# A helical minibinder for a Vibrio DUF2249 domain-containing protein

The starting design, a 68-residue minibinder, lays two helices across a nonpolar patch with charged edges on a DUF2249 domain-containing protein from Vibrio.

Target sequence: MVNVTYLDVSELEPPQPMREICNTLATMSKGTVLHVFHRREPVPLYDMLREKYAFQHQQLQESCHHIYIWHLGDVKCEHYVRTALHANDRT

Starting design: QEEEEEEEIEELIIKLIRRVLRAIRRVARHVRERGESEEDVEEYFKDIAVLIRVSIRRIRRKIRRLAR

Modelled complex:
Amino acid sequence: MVNVTYLDVSELEPPQPMREICNTLATMSKGTVLHVFHRREPVPLYDMLREKYAFQHQQLQESCHHIYIWHLGDVKCEHYVRTALHANDRT
Amino acid sequence: QEEEEEEEIEELIIKLIRRVLRAIRRVARHVRERGESEEDVEEYFKDIAVLIRVSIRRIRRKIRRLAR
């Protein structure tokens, strides 16, 4: 079973979105996917995540970005995210 | 041993530097490809500052453990 934590930072001013994401990741257990709602792509985050977390970015609209973050190697979380992304693409 | 501790700290610092440089390069590429404004660049660097602070906090915690 996969748990999903939703975090909406779309109305926060920089650097608050990054701060909230890092704070949430610090206590995130395996088996959880962090689903982030952001008003822009958090480009600097990706290079800080690479060795510990996997992630996927999806832009749905101009100011509507979704980022999924989960522990690297968590196959159930990876499968969940892949399924979620395909559902969004089949509009 | 002191040499092993120094090497561990150095490795953490080098890793942090590499992550920051990679983040900066990625931002620069993103700005070039998307034509983003100077305000957008400033916001990205504010984000990078947060990530550096988080990494420094982890390094300080490691140094305290090694100082035992």
């Amino acid at each position: 079973m996969v748990n999903v934590t939703y975090l909406d930072v779309s109305e926060l001013e920089p650097p608050q979105p990054m701060r909230e994401i890092c704070n949430t990741l610090a206590t995130m257990s395996k088996g959880t996917v962090l689903h982030v709602f952001h008003r822009r792509e958090p480009v600097p985050l990706y290079d800080m995540l690479r060795e510990k977390y996997a992630f996927q970015h999806q832009q749905l609209q101009e100011s509507c970005h979704h980022i999924y973050i989960w522990h690297l190697g968590d196959v159930k979380c990876e499968h969940y995210v892949r399924t979620a992304l395909h559902a969004n693409d089949r509009t | 041993q002191e040499e092993e501790e120094e090497e561990e700290i150095e490795e953490l610092i080098i890793k942090l530097i590499r992550r920051v440089l990679r983040a900066i390069r990625r931002v620069a590429r993103h700005v070039r490809e998307r034509g983003e404004s100077e305000e957008d660049v400033e916001e990205y660097f504010k984000d990078i500052a947060v990530l550096i602070r988080v990494s420094i906090r982890r390094i300080r915690r490691k140094i305290r453990r090694l100082a035992r």

Binder Leu51 sits among target Met18, Pro44, Leu45 and Met48, while binder Arg19 and Arg26 form salt bridges with target Glu51 and Asp47, respectively.

Every structure, gain, loss and neutral effect here is a computational estimate, not a measurement. Each mutant is compared with the parent sequence, the best design so far. Residues are the binder's unless marked as the target's.

## p.Tyr44Gln

For p.Tyr44Gln, the predicted binding verdict is unfavorable. On helix 2, Tyr44 hydrogen-bonds to the target Glu41 backbone and covers target Val43 and Pro44. The mutant cannot be placed reliably, so this parent sequence may depend on the ring's packing.

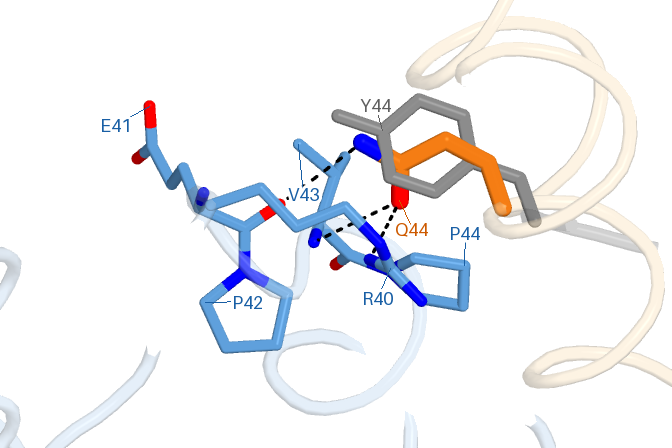
p.Tyr44Gln beside target Arg40 to Pro44, with the old side chain gray, the new one orange and target residues blue. Throughout, dashed lines are the polar contacts of just the one model drawn; the text goes by what most predictions agree on, which may be fewer bonds.

## p.Arg22Tyr, p.Arg26Glu, p.Arg53Gln

With these replacements in place, the binder is predicted to underperform the parent sequence, and its pose is uncertain. All three arginines lie near positive target charges, but Arg26 also pairs with target Asp47, which glutamate might repel.

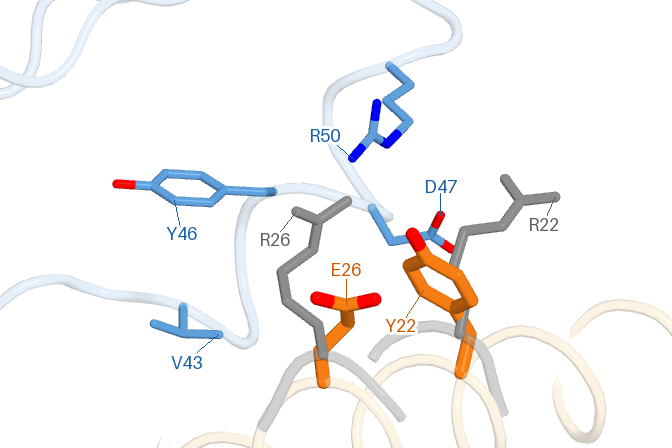
p.Arg26Glu and p.Arg22Tyr near target Val43, Asp47 and Arg50.

## p.Ile48Leu

Next is p.Ile48Leu: predicted affinity improves greatly. Isoleucine touches target Pro44, whereas leucine also reaches target Met48. Val20 and Ala23 join it on that methionine, although Tyr44 loses its bond to the target backbone. Moving the side-chain branch outward may let both helices seat better. This mutant becomes the parent sequence.

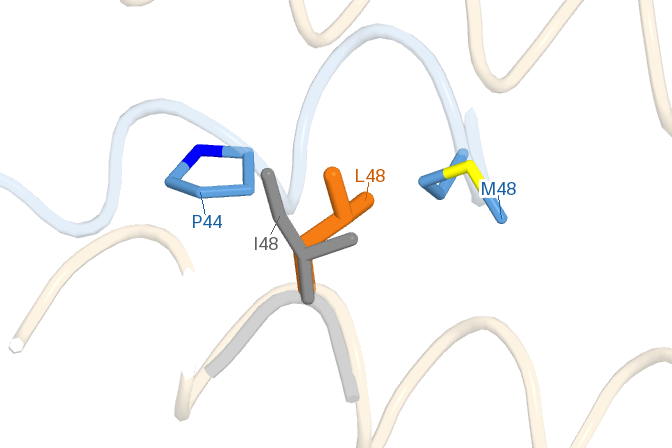
p.Ile48Leu with target Pro44 and Met48.

## p.Asp40Glu, p.Glu43Asp, p.Tyr44Gln

According to the structural model, these replacements increase binding. Position 40 loses its backbone hydrogen bond to target Arg40, and position 43 its salt bridge there. Gln44 trades tyrosine's contacts with target Arg40 and Pro44 for hydrogen bonds to the backbone of target Glu41 and Val43. Glutamine alone is unfavorable in the starting design, so its effect seems to depend on context. All three carry forward.

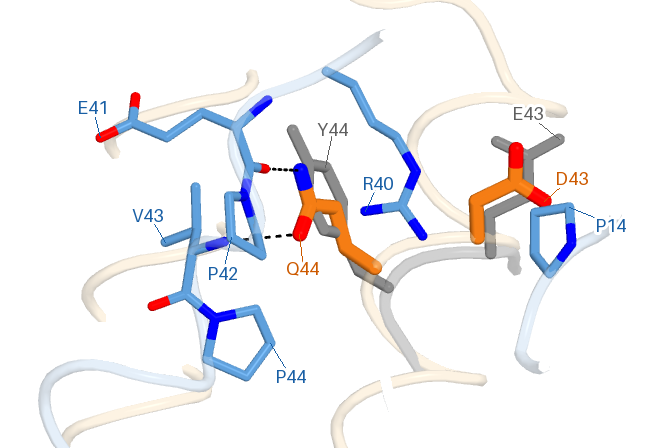
p.Tyr44Gln and p.Glu43Asp near target Pro14 and Arg40 to Pro44.

## p.Arg26Ser

Should p.Arg26Ser be made, recognition of the target is expected to continue about unaltered. A hydrogen bond to target Asp47 replaces arginine's salt bridge and packing. Relief of repulsion from target Arg50 may offset the loss. The parent sequence keeps Arg26.

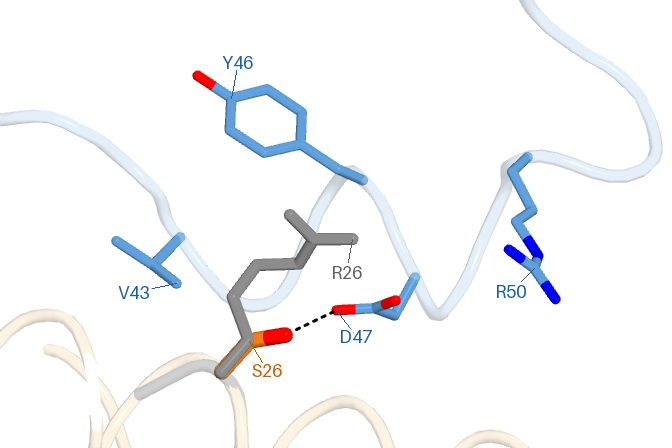
p.Arg26Ser beside target Val43, Asp47 and Arg50.

## p.Asp47His

Looking at p.Asp47His, the computed verdict is strongly unfavorable. Histidine keeps contact with target Met18 and adds target Pro14 and Pro15, but forfeits the salt bridge to target Arg40. That charge pairing probably matters more than the added packing.

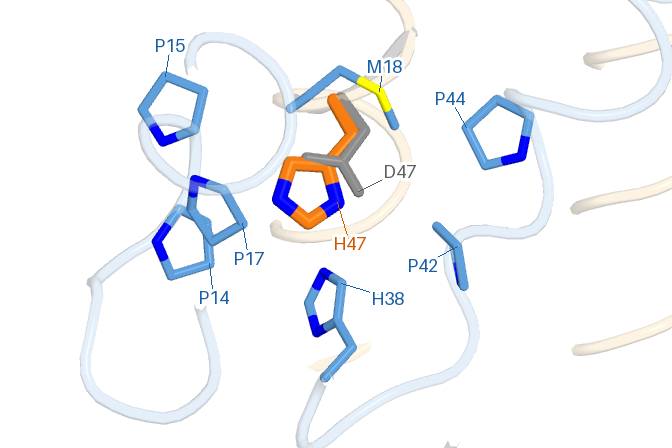
p.Asp47His with target Pro14, Pro15 and Met18.

## p.Val50Met

With p.Val50Met in place, modelled binding falls far below that of the parent sequence. Both side chains touch target Pro15, Met18 and Arg19, so local contacts do not explain the drop. Val20 and Ala23 leave target Met48, suggesting that helix 1 shifts.

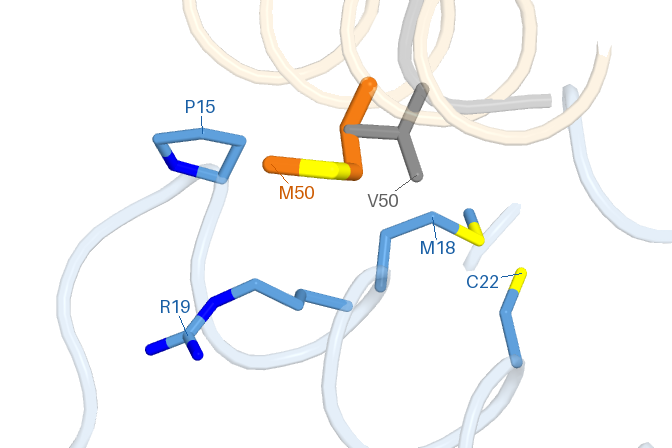
p.Val50Met among target Pro15, Met18, Arg19 and Cys22.

## p.Asp47Leu, p.Leu51Phe, p.Ser55Asn

Predicted affinity with these replacements: much worse. No dependable pose emerges. Ser55 only grazes target Met48, so likelier causes are losing the salt bridge to target Arg40 or crowding Leu51's site with a ring.

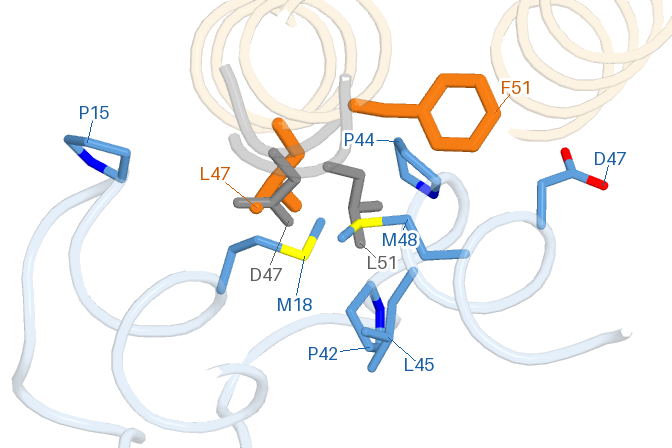
p.Leu51Phe and p.Asp47Leu near target Met18, Pro44 and Met48.

## p.Ala23Leu, p.Arg26Gly, p.Leu48Met

In the model, this combination sharply decreases binding. Positions 23 and 48 lose contact with target Met48, as do Arg19 and Val20, while glycine gives up Arg26's salt bridge. New bridges from Arg19 and Arg22 to target Asp47 apparently cannot compensate.

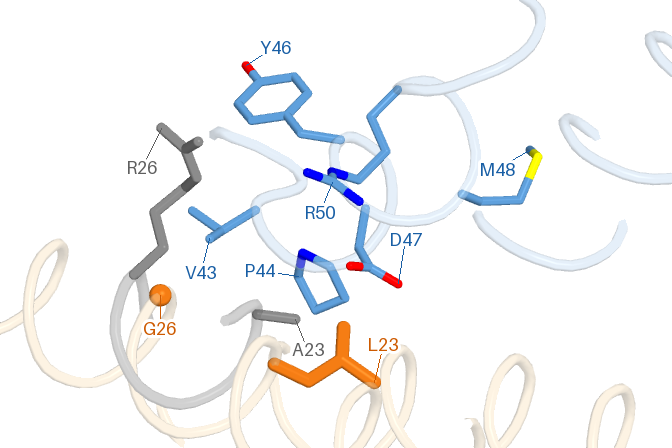
p.Ala23Leu and p.Arg26Gly near target Val43, Pro44, Asp47 and Met48.

## p.Arg19Lys, p.Val27Ser, p.Arg34His

Should these helix 1 replacements be made, recognition is predicted to deteriorate. Lys19 still touches target Met48 but lacks the salt bridge to target Glu51. Ser27 only brushes target Val43 and Pro44, where valine packs, and His34 drops a hydrogen bond to target Gln59. Any of these losses could contribute.

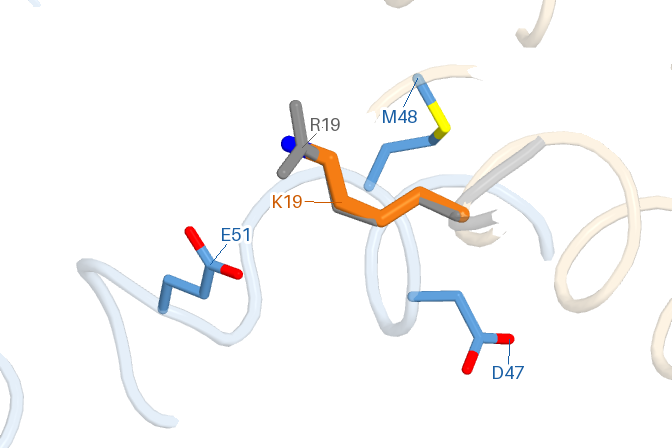
p.Arg19Lys beside target Asp47, Met48 and Glu51.

## p.Arg19Lys, p.Arg34Met, p.Leu51Tyr

For this set, the predicted verdict is unfavorable. Here Lys19 keeps its salt bridge but leaves target Met48, and Met34 loses the bond to target Gln59. Tyr51 touches only target Asp47 and Met48, suggesting that its larger, polar-tipped ring fits leucine's site poorly.

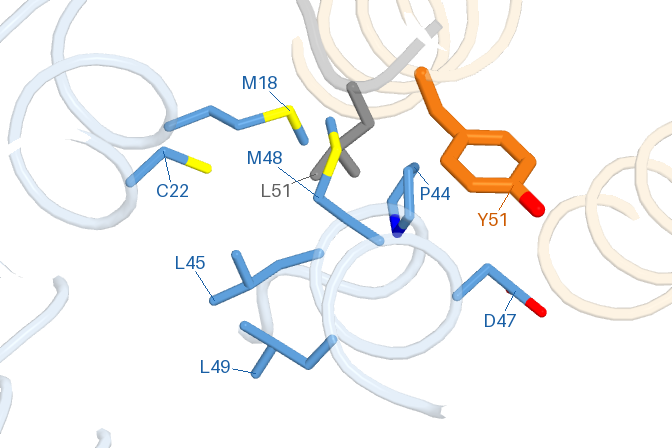
p.Leu51Tyr with target Met18, Pro44, Asp47 and Met48.

## p.Arg19Ile, p.Arg22Glu, p.Arg34Thr, p.Leu48Gln

With these in place, the binder is expected to trail the parent sequence by far, and its placement is unresolved. Plausibly, polar Gln48 suits target Pro44 and Met48 poorly, Glu22 repels target Asp47, and losing Arg19's salt bridge adds to the cost.

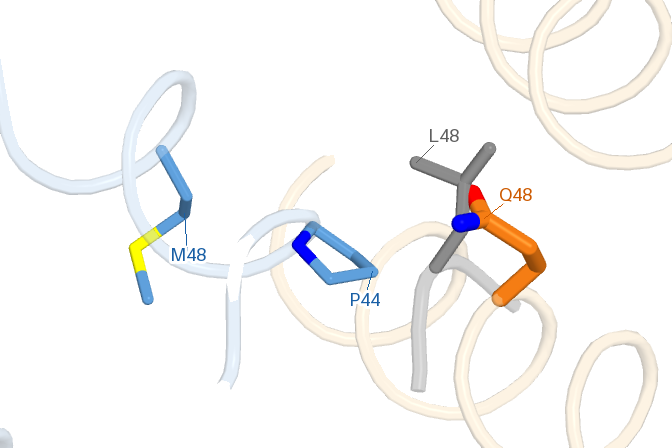
p.Leu48Gln beside target Pro44 and Met48.

## p.Leu48Tyr, p.Leu51Lys, p.Ile52Val

Computed affinity after these replacements: greatly worsened. The mutant finds no convincing fit. Ile52 hardly meets the target, but both leucines lie on the nonpolar patch, where a bulky ring or buried charge is probably costly.

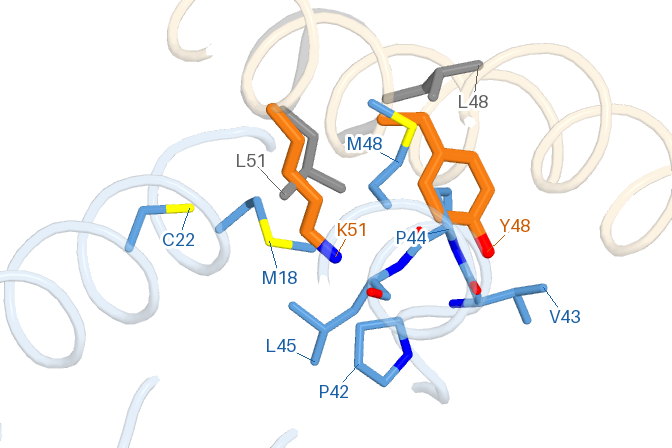
p.Leu51Lys and p.Leu48Tyr laid onto the parent sequence's pose, near target Met18, Pro44 and Met48.

## p.Arg22Ser, p.Arg26Met, p.Lys46Leu, p.Leu51Glu

According to the model, these replacements greatly decrease binding, leaving no trustworthy pose. Glu51 would put charge into the nonpolar patch, a likely penalty. Losing Arg26's salt bridge or altering Lys46's packing against target Pro14 and Pro15 may also matter.

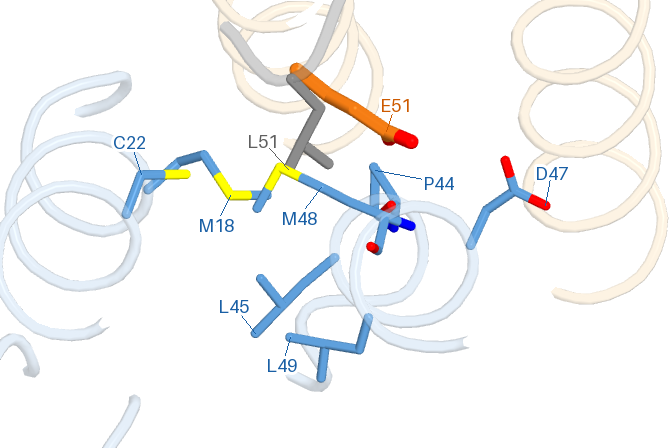
p.Leu51Glu among target Met18, Pro44, Leu45 and Met48.

## p.Arg22Ser, p.Val27Ile, p.Glu36Asp, p.Val50Phe

Should this set be introduced, recognition is predicted to improve. Phe50 keeps valine's contacts and extends to target Cys22. Ser22 hydrogen-bonds to target Asp47 and removes a positive charge near target Arg50. Ile27 retains target Val43 but not target Pro44, and loop position 36 stays off the interface. Broader packing and less repulsion may both help, though neither is isolated. All four carry forward.

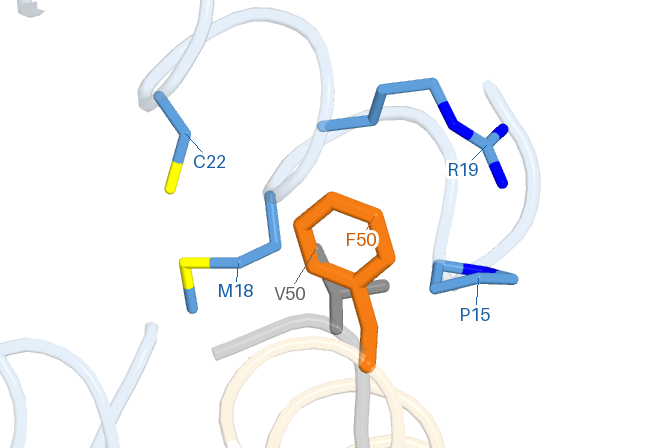
p.Val50Phe with target Pro15, Met18, Arg19 and Cys22.

## p.Glu3Leu

Looking at p.Glu3Leu, the predicted verdict is neutral. Neither residue, early in helix 1, makes lasting contact with the target. The parent sequence stands.

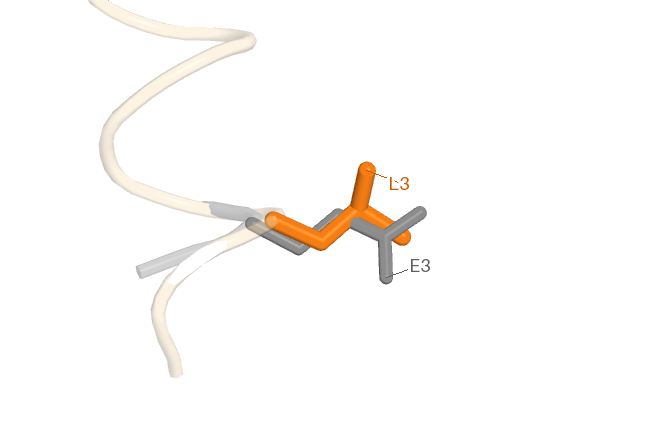
p.Glu3Leu, with no target residue close enough to draw.

## p.Arg58Asp

With p.Arg58Asp in place, the binder is predicted to roughly match the parent sequence. This helix 2 position has no stable target contact before or after, which may explain why charge reversal is tolerated. Arg58 stays.

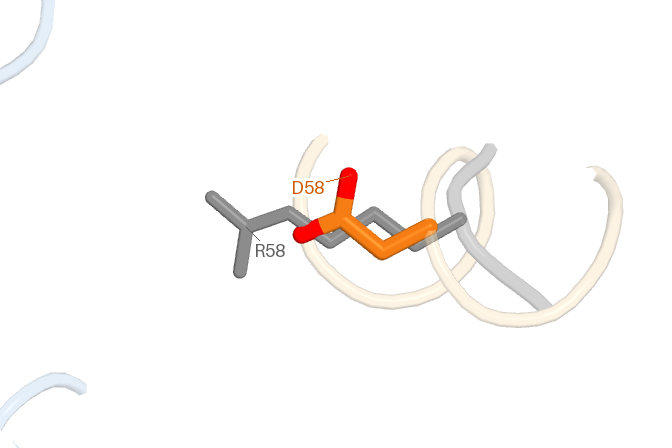
p.Arg58Asp, with no target residue near enough to show.

## The final design and what the target favors

Best design overall: QEEEEEEEIEELIIKLIRRVLSAIRRIARHVRERGDSEEEVEDQFKDLAFLIRVSIRRIRRKIRRLAR

It carries p.Arg22Ser, p.Val27Ile, p.Glu36Asp, p.Asp40Glu, p.Glu43Asp, p.Tyr44Gln, p.Ile48Leu and p.Val50Phe. Its interface is confidently modelled, and its predicted binding far exceeds the starting design's.

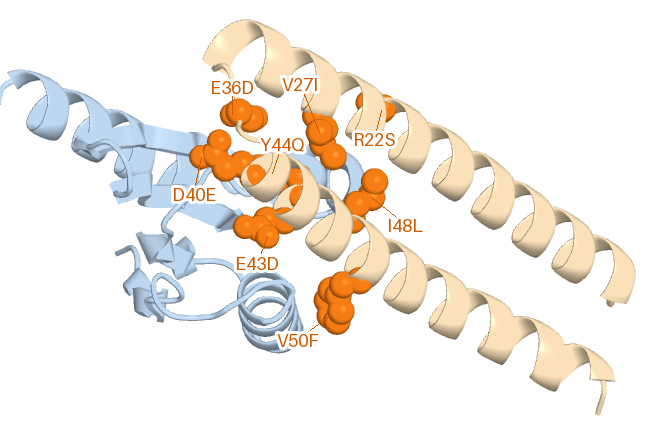
The final complex, with the target pale blue, the binder pale orange and side chains that differ from the start as orange spheres.

The predictions favor leucines at binder positions 48 and 51, together covering target Met18, Pro44 and Met48, with compact Val20 and Ala23 alongside. Position 50 takes valine or, with its accompanying replacements, phenylalanine.

Around this core, they favor polar partners: binder Asp47 for target Arg40, binder Arg19 for target Glu51, and arginine or serine at 22 and 26 for target Asp47. Gln44 suits the target backbone in the final context.

The choices to avoid are histidine at 47, methionine at 50 and, on the evidence of combined replacements only, charged, polar or aromatic side chains in place of the two central leucines.